Lab notebook: a 63-residue minibinder against a DUF3087 domain-containing protein

The target is a DUF3087 domain-containing protein from Gammaproteobacteria.
Target sequence: MKPKSRKSADGTFYIYKDMGMFRATGFVIGLICIAQLAFSYDKADFDLFAWACVSTLCWHLLFLKSRLSVPANDSVLEFKASSLYRIRAVRYQLKDITSVIATRHPIKKEFFQYHVEFENLARVTLGYSRAHKNVRNIAKELAEHIDKPFVDDIKNFFD
Starting binder sequence: SHLFDKLIKALASIFAQAVKDFKEGMKINAEESKGKEPLSEDQQWEPFQDAMGIAIYEHAKSA

Here is the predicted structure of the unmutated complex.
């Protein structure tokens, strides 16, 4: 789930996640679902409801996308996640952001995260990865693009 | 079908771990919101989205 950045020709800044692991997982689940249907559809223990639920998860994993953007023509930070339909769409005003912070994930200590701090709102997590250098670099690049301070809290764990 | 049954058990384990981490994330968000504006609906669900994503990733990595 390494984040990658991109700047478009119009100056819009994008951060997106590498979804390769979720794609591979969806493919494996899909193969299992196809095999279950092919060899067990007429058996007394075939659970259509479970099969339908797992198949739906498979399709969502195959098409899952997540991106963060800073439009060139608007002072907002947009977060969008979608698969077969839009899952999440939120906007945060850049003026409300005080800093961008890279830190260790508070629950899953093998992960690292980056988030934005606000003056009057609770912090918002923008992404996470096991790759601490990638998280640090992406958070720094975002902070530079939106002209906000970058705080490298990961550095305190590695010197 | 034996493989499918193992898949169902793996998905149940993923969901159980995600719920556990979601509860911890809600506690962290509640602490982070002290003295600030109330959490929005998106902020309330953010910990579950993160917990599910990590749980799926960890099981896929270990497979």
């Amino acid at each position: 789930m390494k984040p990658k950045s991109r700047k478009s020709a119009d100056g819009t800044f994008y951060i997106y996640k590498d979804m390769g692991m979720f794609r591979a997982t969806g493919f494996v689940i899909g193969l299992i679902c196809i095999a279950q249907l092919a060899f067990s559809y007429d058996k007394a223990d075939f659970d259509l409801f479970a099969w339908a639920c797992v198949s739906t998860l498979c399709w969502h994993l195959l098409f899952l996308k997540s991106r963060l953007s800073v439009p060139a023509n608007d002072s907002v930070l947009e977060f969008k996640a979608s698969s077969l339909y839009r899952i999440r769409a939120v906007r945060y005003q850049l003026k409300d952001i005080t800093s961008v912070i890279a830190t260790r994930h508070p629950i899953k200590k093998e992960f690292f995260q980056y988030h934005v701090e606000f003056e009057n709102l609770a912090r918002v997590t923008l992404g996470y990865s096991r790759a601490h250098k990638n998280v640090r670099n992406i958070a720094k690049e975002l902070a530079e693009h939106i002209d906000k301070p970058f705080v490298d809290d990961i550095k305190n764990f590695f010197d | 079908s034996h493989l499918f049954d193992k898949l169902i058990k793996a998905l149940a384990s993923i969901f159980a771990q995600a719920v556990k981490d979601f509860k911890e994330g809600m506690k962290i968000n509640a602490e982070e919101s002290k003295g600030k504006e109330p959490l929005s609906e998106d902020q309330q669900w953010e910990p579950f989205q993160d917990a599910m994503g990590i749980a799926i990733y960890e099981h896929a990595k270990s497979a």
Every structure here is computed, and the binding outcomes are scores taken from those predicted structures; nothing has been measured.

1. The first mutant carries three substitutions in the binder: I54->F and A60->S in helix 2, and E32->D in helix 1. It ranks level with the current lead, the starting design, which stays in place. F54 meets the same target residues as I54 did: H105, K108, F111 and Y128. D32 still sits against the target's R123 and near its like-charged E117, and its side chain adds a hydrogen bond to the backbone of R123. S60 loses A60's contact with M21, and nearby E58 loses its salt bridge with K108. Small gains and losses may cancel, but the three changes are not separated.

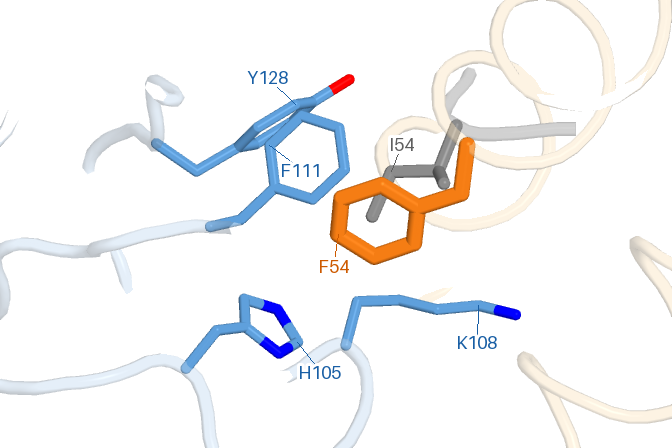
I54->F with target residues H105, K108, F111 and Y128; the old side chain is gray, the new one orange and the target blue. In every panel, a dashed line is a polar contact in that particular model; the text counts only contacts that most of the models share.

2. The next mutant has one substitution, I56->M, in helix 2. By the score it is superior to the current lead, so M56 is carried forward. I56 touches only F22 of the target, whereas M56 reaches M21, F22, T25 and L61. The likely reason is that methionine's longer, flexible, nonpolar side chain covers more of this mostly greasy patch.

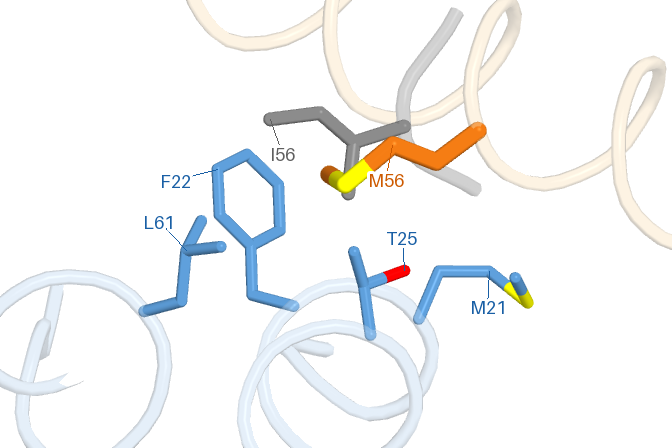
I56->M with target residues M21, F22, T25 and L61.

3. Three substitutions come together here: S1->V at the start of the chain, E37->D in the loop between the helices, and E46->F in helix 2. The mutant is inferior by the score, and the current lead stands. S1 has only a light touch on the target's Q36 and D45, and V1 has no steady contact at all. D37 keeps the backbone hydrogen bonds to N120 and A122 and the contact with L121. E46 forms a salt bridge with K17 and lies against F79 and L126; F46 keeps only F79. Perhaps F46 finds too little new surface to repay the lost charge pair, though the result cannot be pinned on any one change.

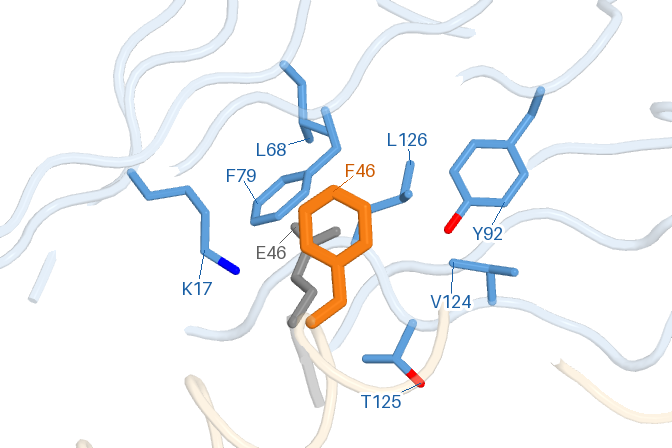
E46->F with target residues K17, F79, V124 and L126 among those drawn.

4. This mutant combines G25->L in helix 1, S33->N in the loop and E46->F in helix 2. It ranks higher than the current lead, and all three substitutions are carried forward. G25 hardly meets the target, while L25 rests on H105, P106 and I107. N33 keeps S33's contact with A122 but loses its hydrogen bond to the backbone of R123. F46 again gives up the salt bridge with K17, yet now lies against F79, K80, A81, R88 and V90. The added nonpolar contact at 25 and 46 probably helps, but the shares of the three changes remain unknown.

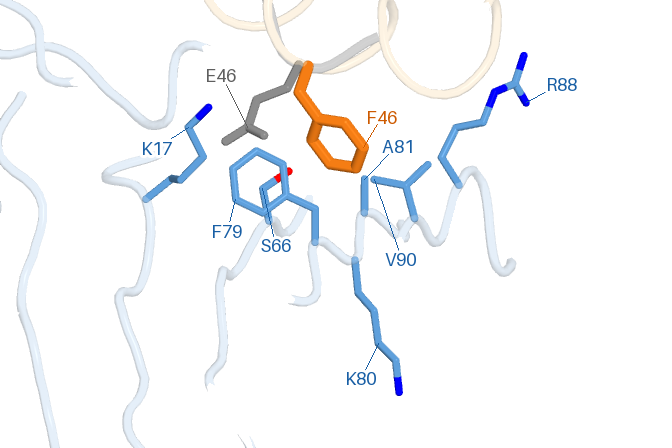
E46->F with target residues K17, F79, K80, A81, R88 and V90 among those drawn.

5. W45->F, in helix 2, is tried alone. The score puts it on a par with the current lead, which is kept. Both W45 and F45 lie against the target's A81, I87 and R88. A smaller aromatic ring seems to be enough to hold these three contacts.

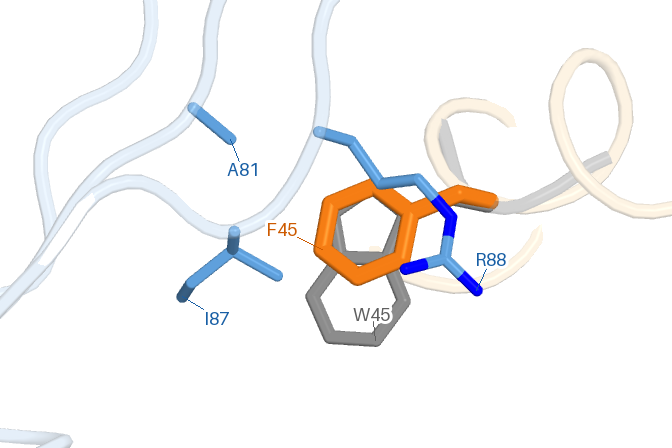
W45->F with target residues A81, I87 and R88.

6. A60->W places a large aromatic side chain near the end of helix 2. The mutant is computed to be neither more nor less favorable than the current lead, and A60 stays. A60 only grazes the target's M21; W60 makes a hydrogen bond to T25 and rests on V28. The contacts do not explain why this apparent gain brings no benefit.

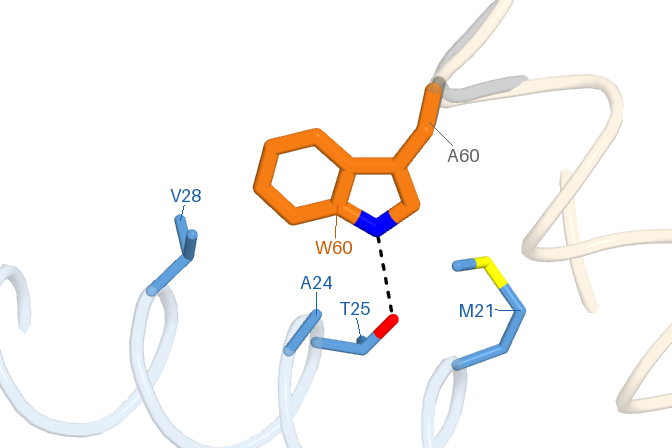
A60->W with target residues M21, A24, T25 and V28.

7. E37->D is now made alone, in the loop between the helices. It scores about the same as the current lead, which does not change. D37 keeps the backbone hydrogen bonds to the target's N120 and A122 as well as the contact with L121. Since the backbone does much of the work here, a slightly shorter acid probably matters little.

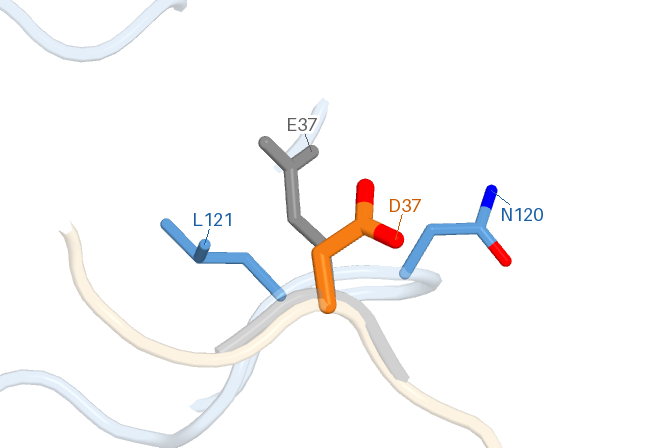
E37->D with target residues N120 and L121.

8. A16->S is a small, polar substitution in helix 1. The mutant ranks where the current lead does, and A16 is retained. Neither A16 nor S16 has a steady contact with the target, which fits the absence of any clear effect.

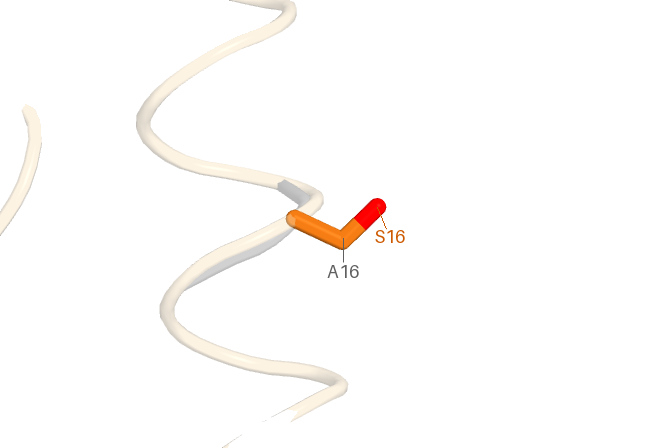
A16->S, with no target residue close enough to be drawn.

9. E24->L swaps an acid for a nonpolar side chain in helix 1. No real difference from the current lead appears, so E24 stays. Both side chains lie against the target's I107, but with L24 in place the neighboring I28 loses its own contact with I107. Leucine thus brings no additional target residue into reach, a plausible reason for the flat result.

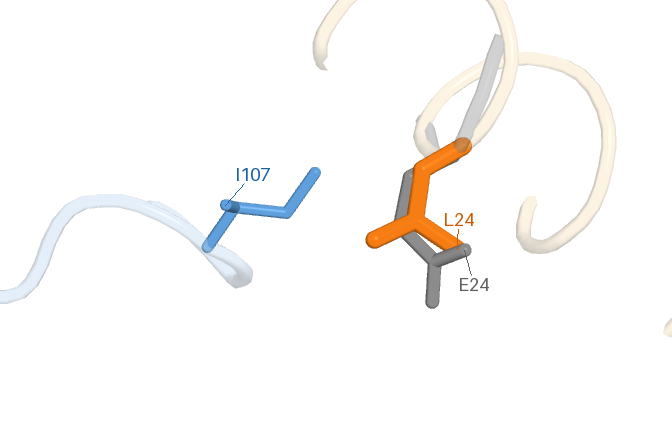
E24->L with target residue I107.

10. Y57->E replaces an aromatic residue with an acid in helix 2. The score hardly separates the mutant from the current lead, which keeps Y57. Y57 touches the target's M1, M21, E110, F111 and R130, with hydrogen bonds to E110 and R130. E57 loses M1 and E110 but keeps M21, F111 and R130, and forms a salt bridge with R130. That new charge pair may offset the lost aromatic contact.

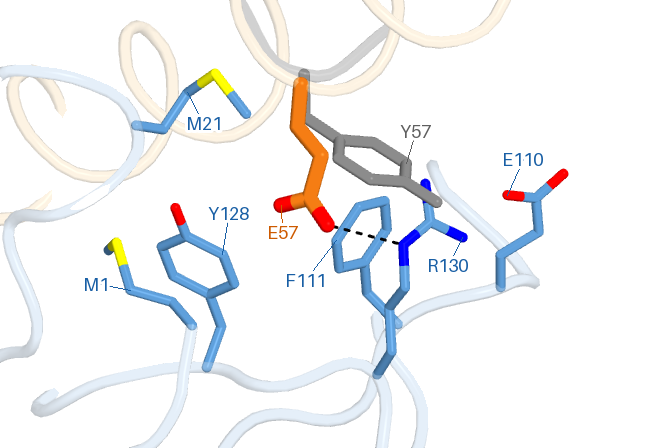
Y57->E with target residues M1, M21, E110, F111 and R130 among those drawn.

11. E37->T and L39->K in the loop are joined by K61->R near the end of helix 2. The mutant ranks lower than the current lead, which is unchanged. T37 keeps the backbone pairing with N120 and A122 and adds a side-chain hydrogen bond to the backbone of N120. L39 lies on the target's L121 and A122; K39 trades L121 for V124 and hydrogen-bonds to the backbone of R123. R61 preserves the salt bridge with E110. Putting a charge in place of leucine beside nonpolar residues may be the cost, but the bundle does not isolate it.

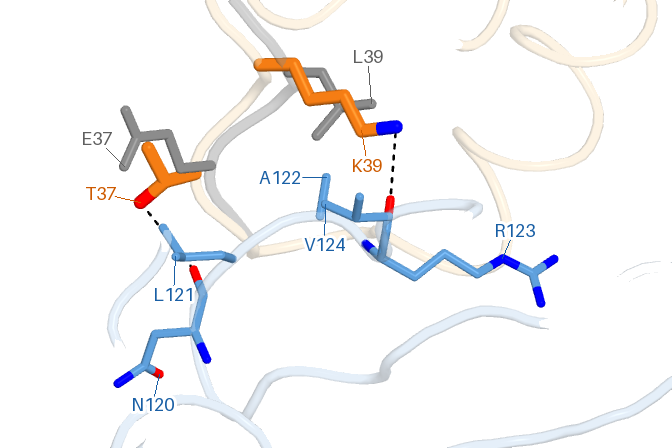
E37->T and L39->K with target residues N120, L121, A122, R123 and V124.

12. Q49->M is a single substitution in helix 2. It comes out even with the current lead, and Q49 stays. Q49 touches the target's F22 and L64 and makes a hydrogen bond to S66, while M49 just brushes F22. On contacts alone a drop might be expected, so they do not explain this result.

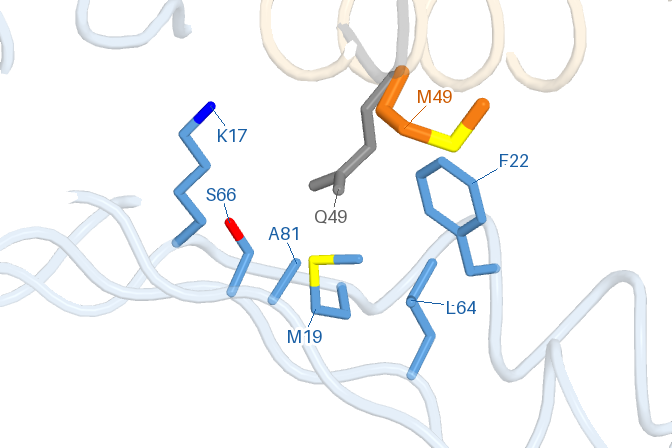
Q49->M with target residues F22, L64 and S66 among those drawn.

13. M56->R returns to position 56 in helix 2, this time with a positive charge. The mutant is computed to be far less favorable than the current lead, which keeps M56. R56 still touches the target's M21 and gains a hydrogen bond to T25, but the contacts with F22 and L61 are gone. A charged side chain is probably a poor match for this largely nonpolar patch.

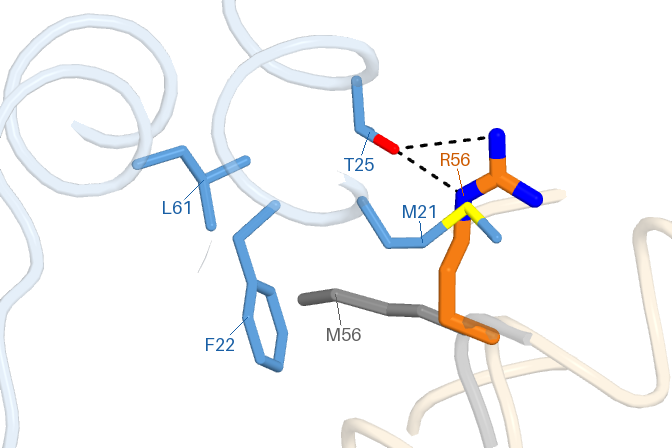
M56->R with target residues M21, F22, T25 and L61.

14. S1->H at the start of the chain, K36->Y in the loop and G53->I in helix 2 are made together. The result is far inferior by the score, and the current lead remains. S1's backbone hydrogen bond to the target's Q36 disappears, leaving H1 with loose contacts to Q36, S40 and D45. Y36 loses K36's side-chain hydrogen bond to the backbone of F118, though it keeps N120 and L121 and adds A122. I53 settles on M1, M21, F22 and Y128. The lost hydrogen bonds may outweigh the added contact, but no single substitution can be held responsible.

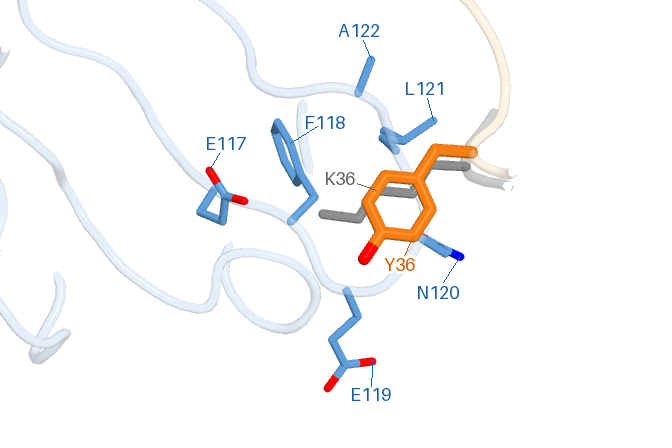
K36->Y with target residues F118, N120, L121 and A122 among those drawn.

15. D21->Y and N29->Q in helix 1 accompany W45->F in helix 2. This mutant ranks lower, and none of its changes is kept. D21 has a salt bridge with the target's K108; Y21 has only a hydrogen bond and contact with it. Q29 touches R123 but loses N29's side-chain hydrogen bond to the backbone of that residue. F45 keeps A81, I87 and R88, and was neutral alone. The missing charge pair at 21 is one possible cost, not separable from the change at 29.

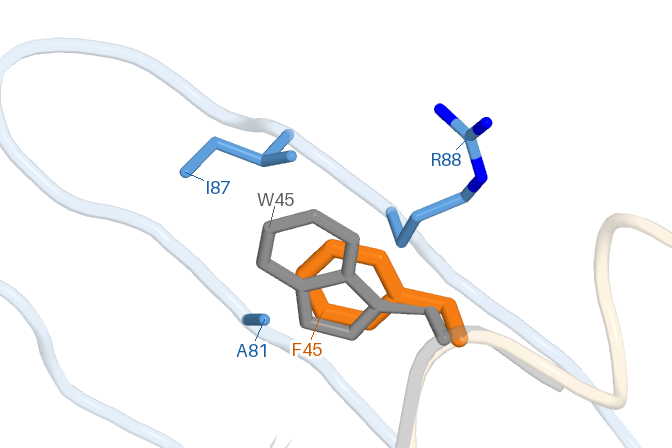
W45->F with target residues A81, I87 and R88.

16. S1->Q is made alone at the first residue. It ranks far lower than the current lead, which keeps S1. The backbone hydrogen bond from S1 to the target's Q36 is lost, and Q1 only skims Q36 and S40. The bulkier side chain may disturb how the chain's start settles.

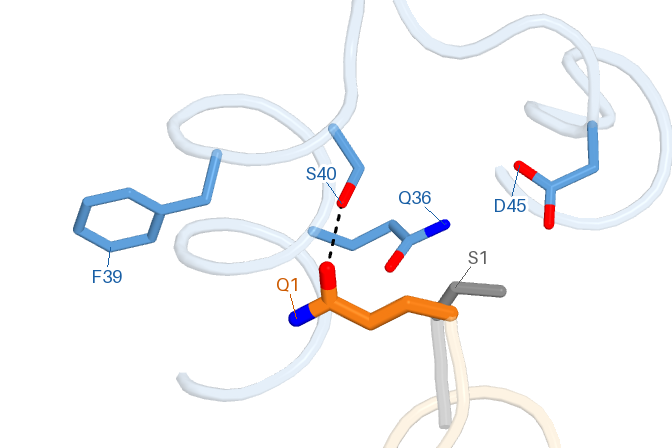
S1->Q with target residues Q36, S40 and D45 among those drawn.

17. Three helix 1 substitutions follow: Q17->E, E24->K and E32->D. Together they leave the score about where it was, and the current lead holds. E17 gains a salt bridge with the target's K108, while D21 loses some contact with that same lysine. K24 still lies on I107, and D32 keeps both its contact and its salt bridge with R123. Trading one acid for another at 32 preserves the charge pairing, consistent with little net change.

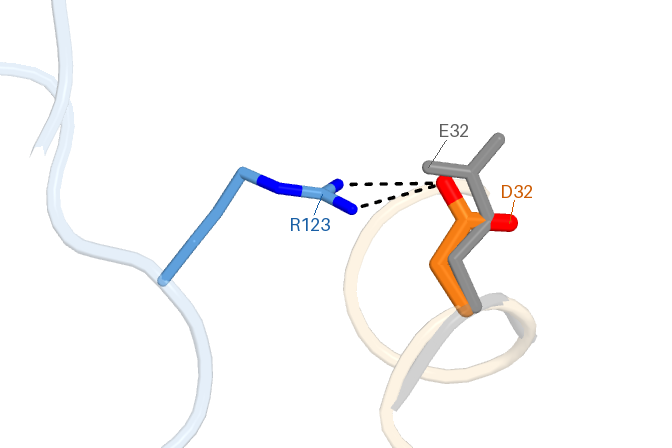
E32->D with target residue R123.

18. L39->A in the loop is combined with Q43->W and K61->M in helix 2. The mutant is inferior by the score, so the current lead stays. A39 touches the target's Y92, F118 and L121 but no longer A122. Q43 rests on V90 and Y92, whereas W43 barely meets R88. M61 has no steady contact, so K61's salt bridge with E110 is gone. Tryptophan may be too large to settle where glutamine does, but the three effects are entangled.

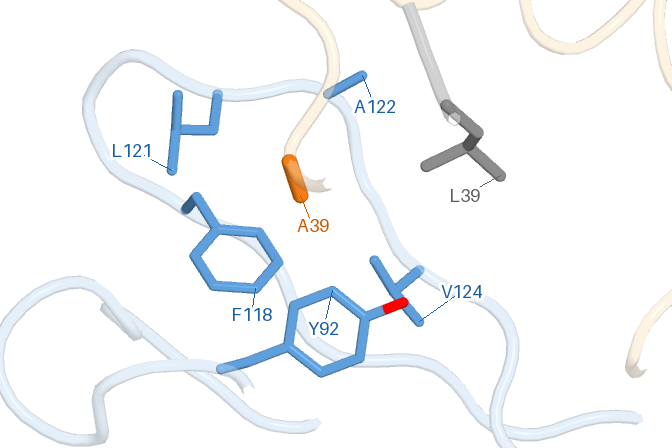
L39->A, with the old binder laid onto the new pose and target residues Y92, F118, L121 and A122 among those drawn.

19. D21->Y and E24->I in helix 1 are paired with D42->W in helix 2. The mutant is computed to be far less favorable, and the current lead is retained. Y21 touches I107 and K108 and hydrogen-bonds to K108, without D21's salt bridge. I24 stays on I107. W42 still lies against R88 but cannot form the salt bridge that D42 makes with it. Losing two acids that face basic target residues is a likely cost, though the shares are unknown.

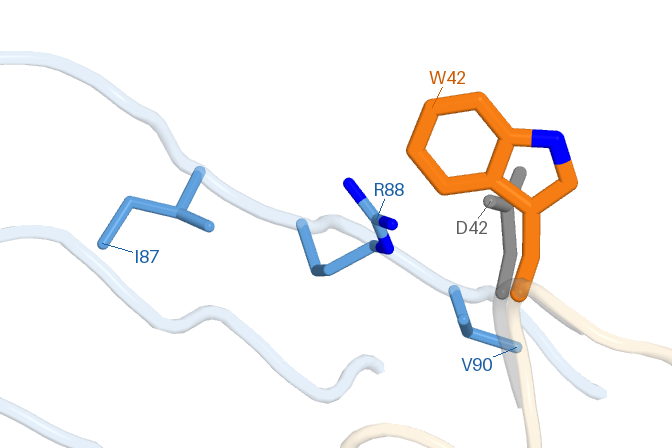
D42->W with target residues I87, R88 and V90.

The best design overall is the lead set by mutant 4. It differs from the start by G25->L, S33->N, E46->F and I56->M, and is predicted to be far superior to it.
Final binder sequence: SHLFDKLIKALASIFAQAVKDFKELMKINAEENKGKEPLSEDQQWFPFQDAMGIAMYEHAKSA

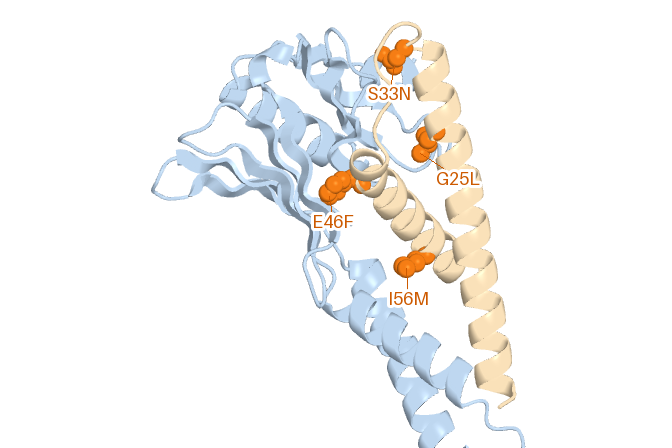
The whole final complex, with the target pale blue, the binder pale orange and the side chains that differ from the start shown as orange spheres.

What this target wants from a binder

The predictions most clearly favor a flexible, nonpolar side chain at position 56, facing the target's M21, F22, T25 and L61. Methionine outranks isoleucine there, and arginine is strongly disfavored. They also favor keeping serine at position 1, whose backbone bonds to Q36: glutamine alone is far worse, and valine and histidine appear only in losing bundles.

Other lessons are less certain. Leucine at 25, against H105, P106 and I107, and phenylalanine at 46, against the strand residues around F79 and V90, arrive together in a winning bundle, but F46 also occurs in a losing one. Acids at 21 and 42, opposite K108 and R88, look worth keeping, as does leucine at 39 near L121 and A122; their replacements were tested only in losing combinations.

Several positions seem tolerant. An aromatic residue at 45 can be W or F, 57 accepts Y or E, and 32 and 37 accept either acid. Single changes at 16, 24, 49 and 60 hardly move the score.

What the predictions advise against is a charge in the nonpolar patch at 56 and a larger residue at position 1. They also urge caution about giving up salt bridges to the target's basic residues without gaining good contact in return.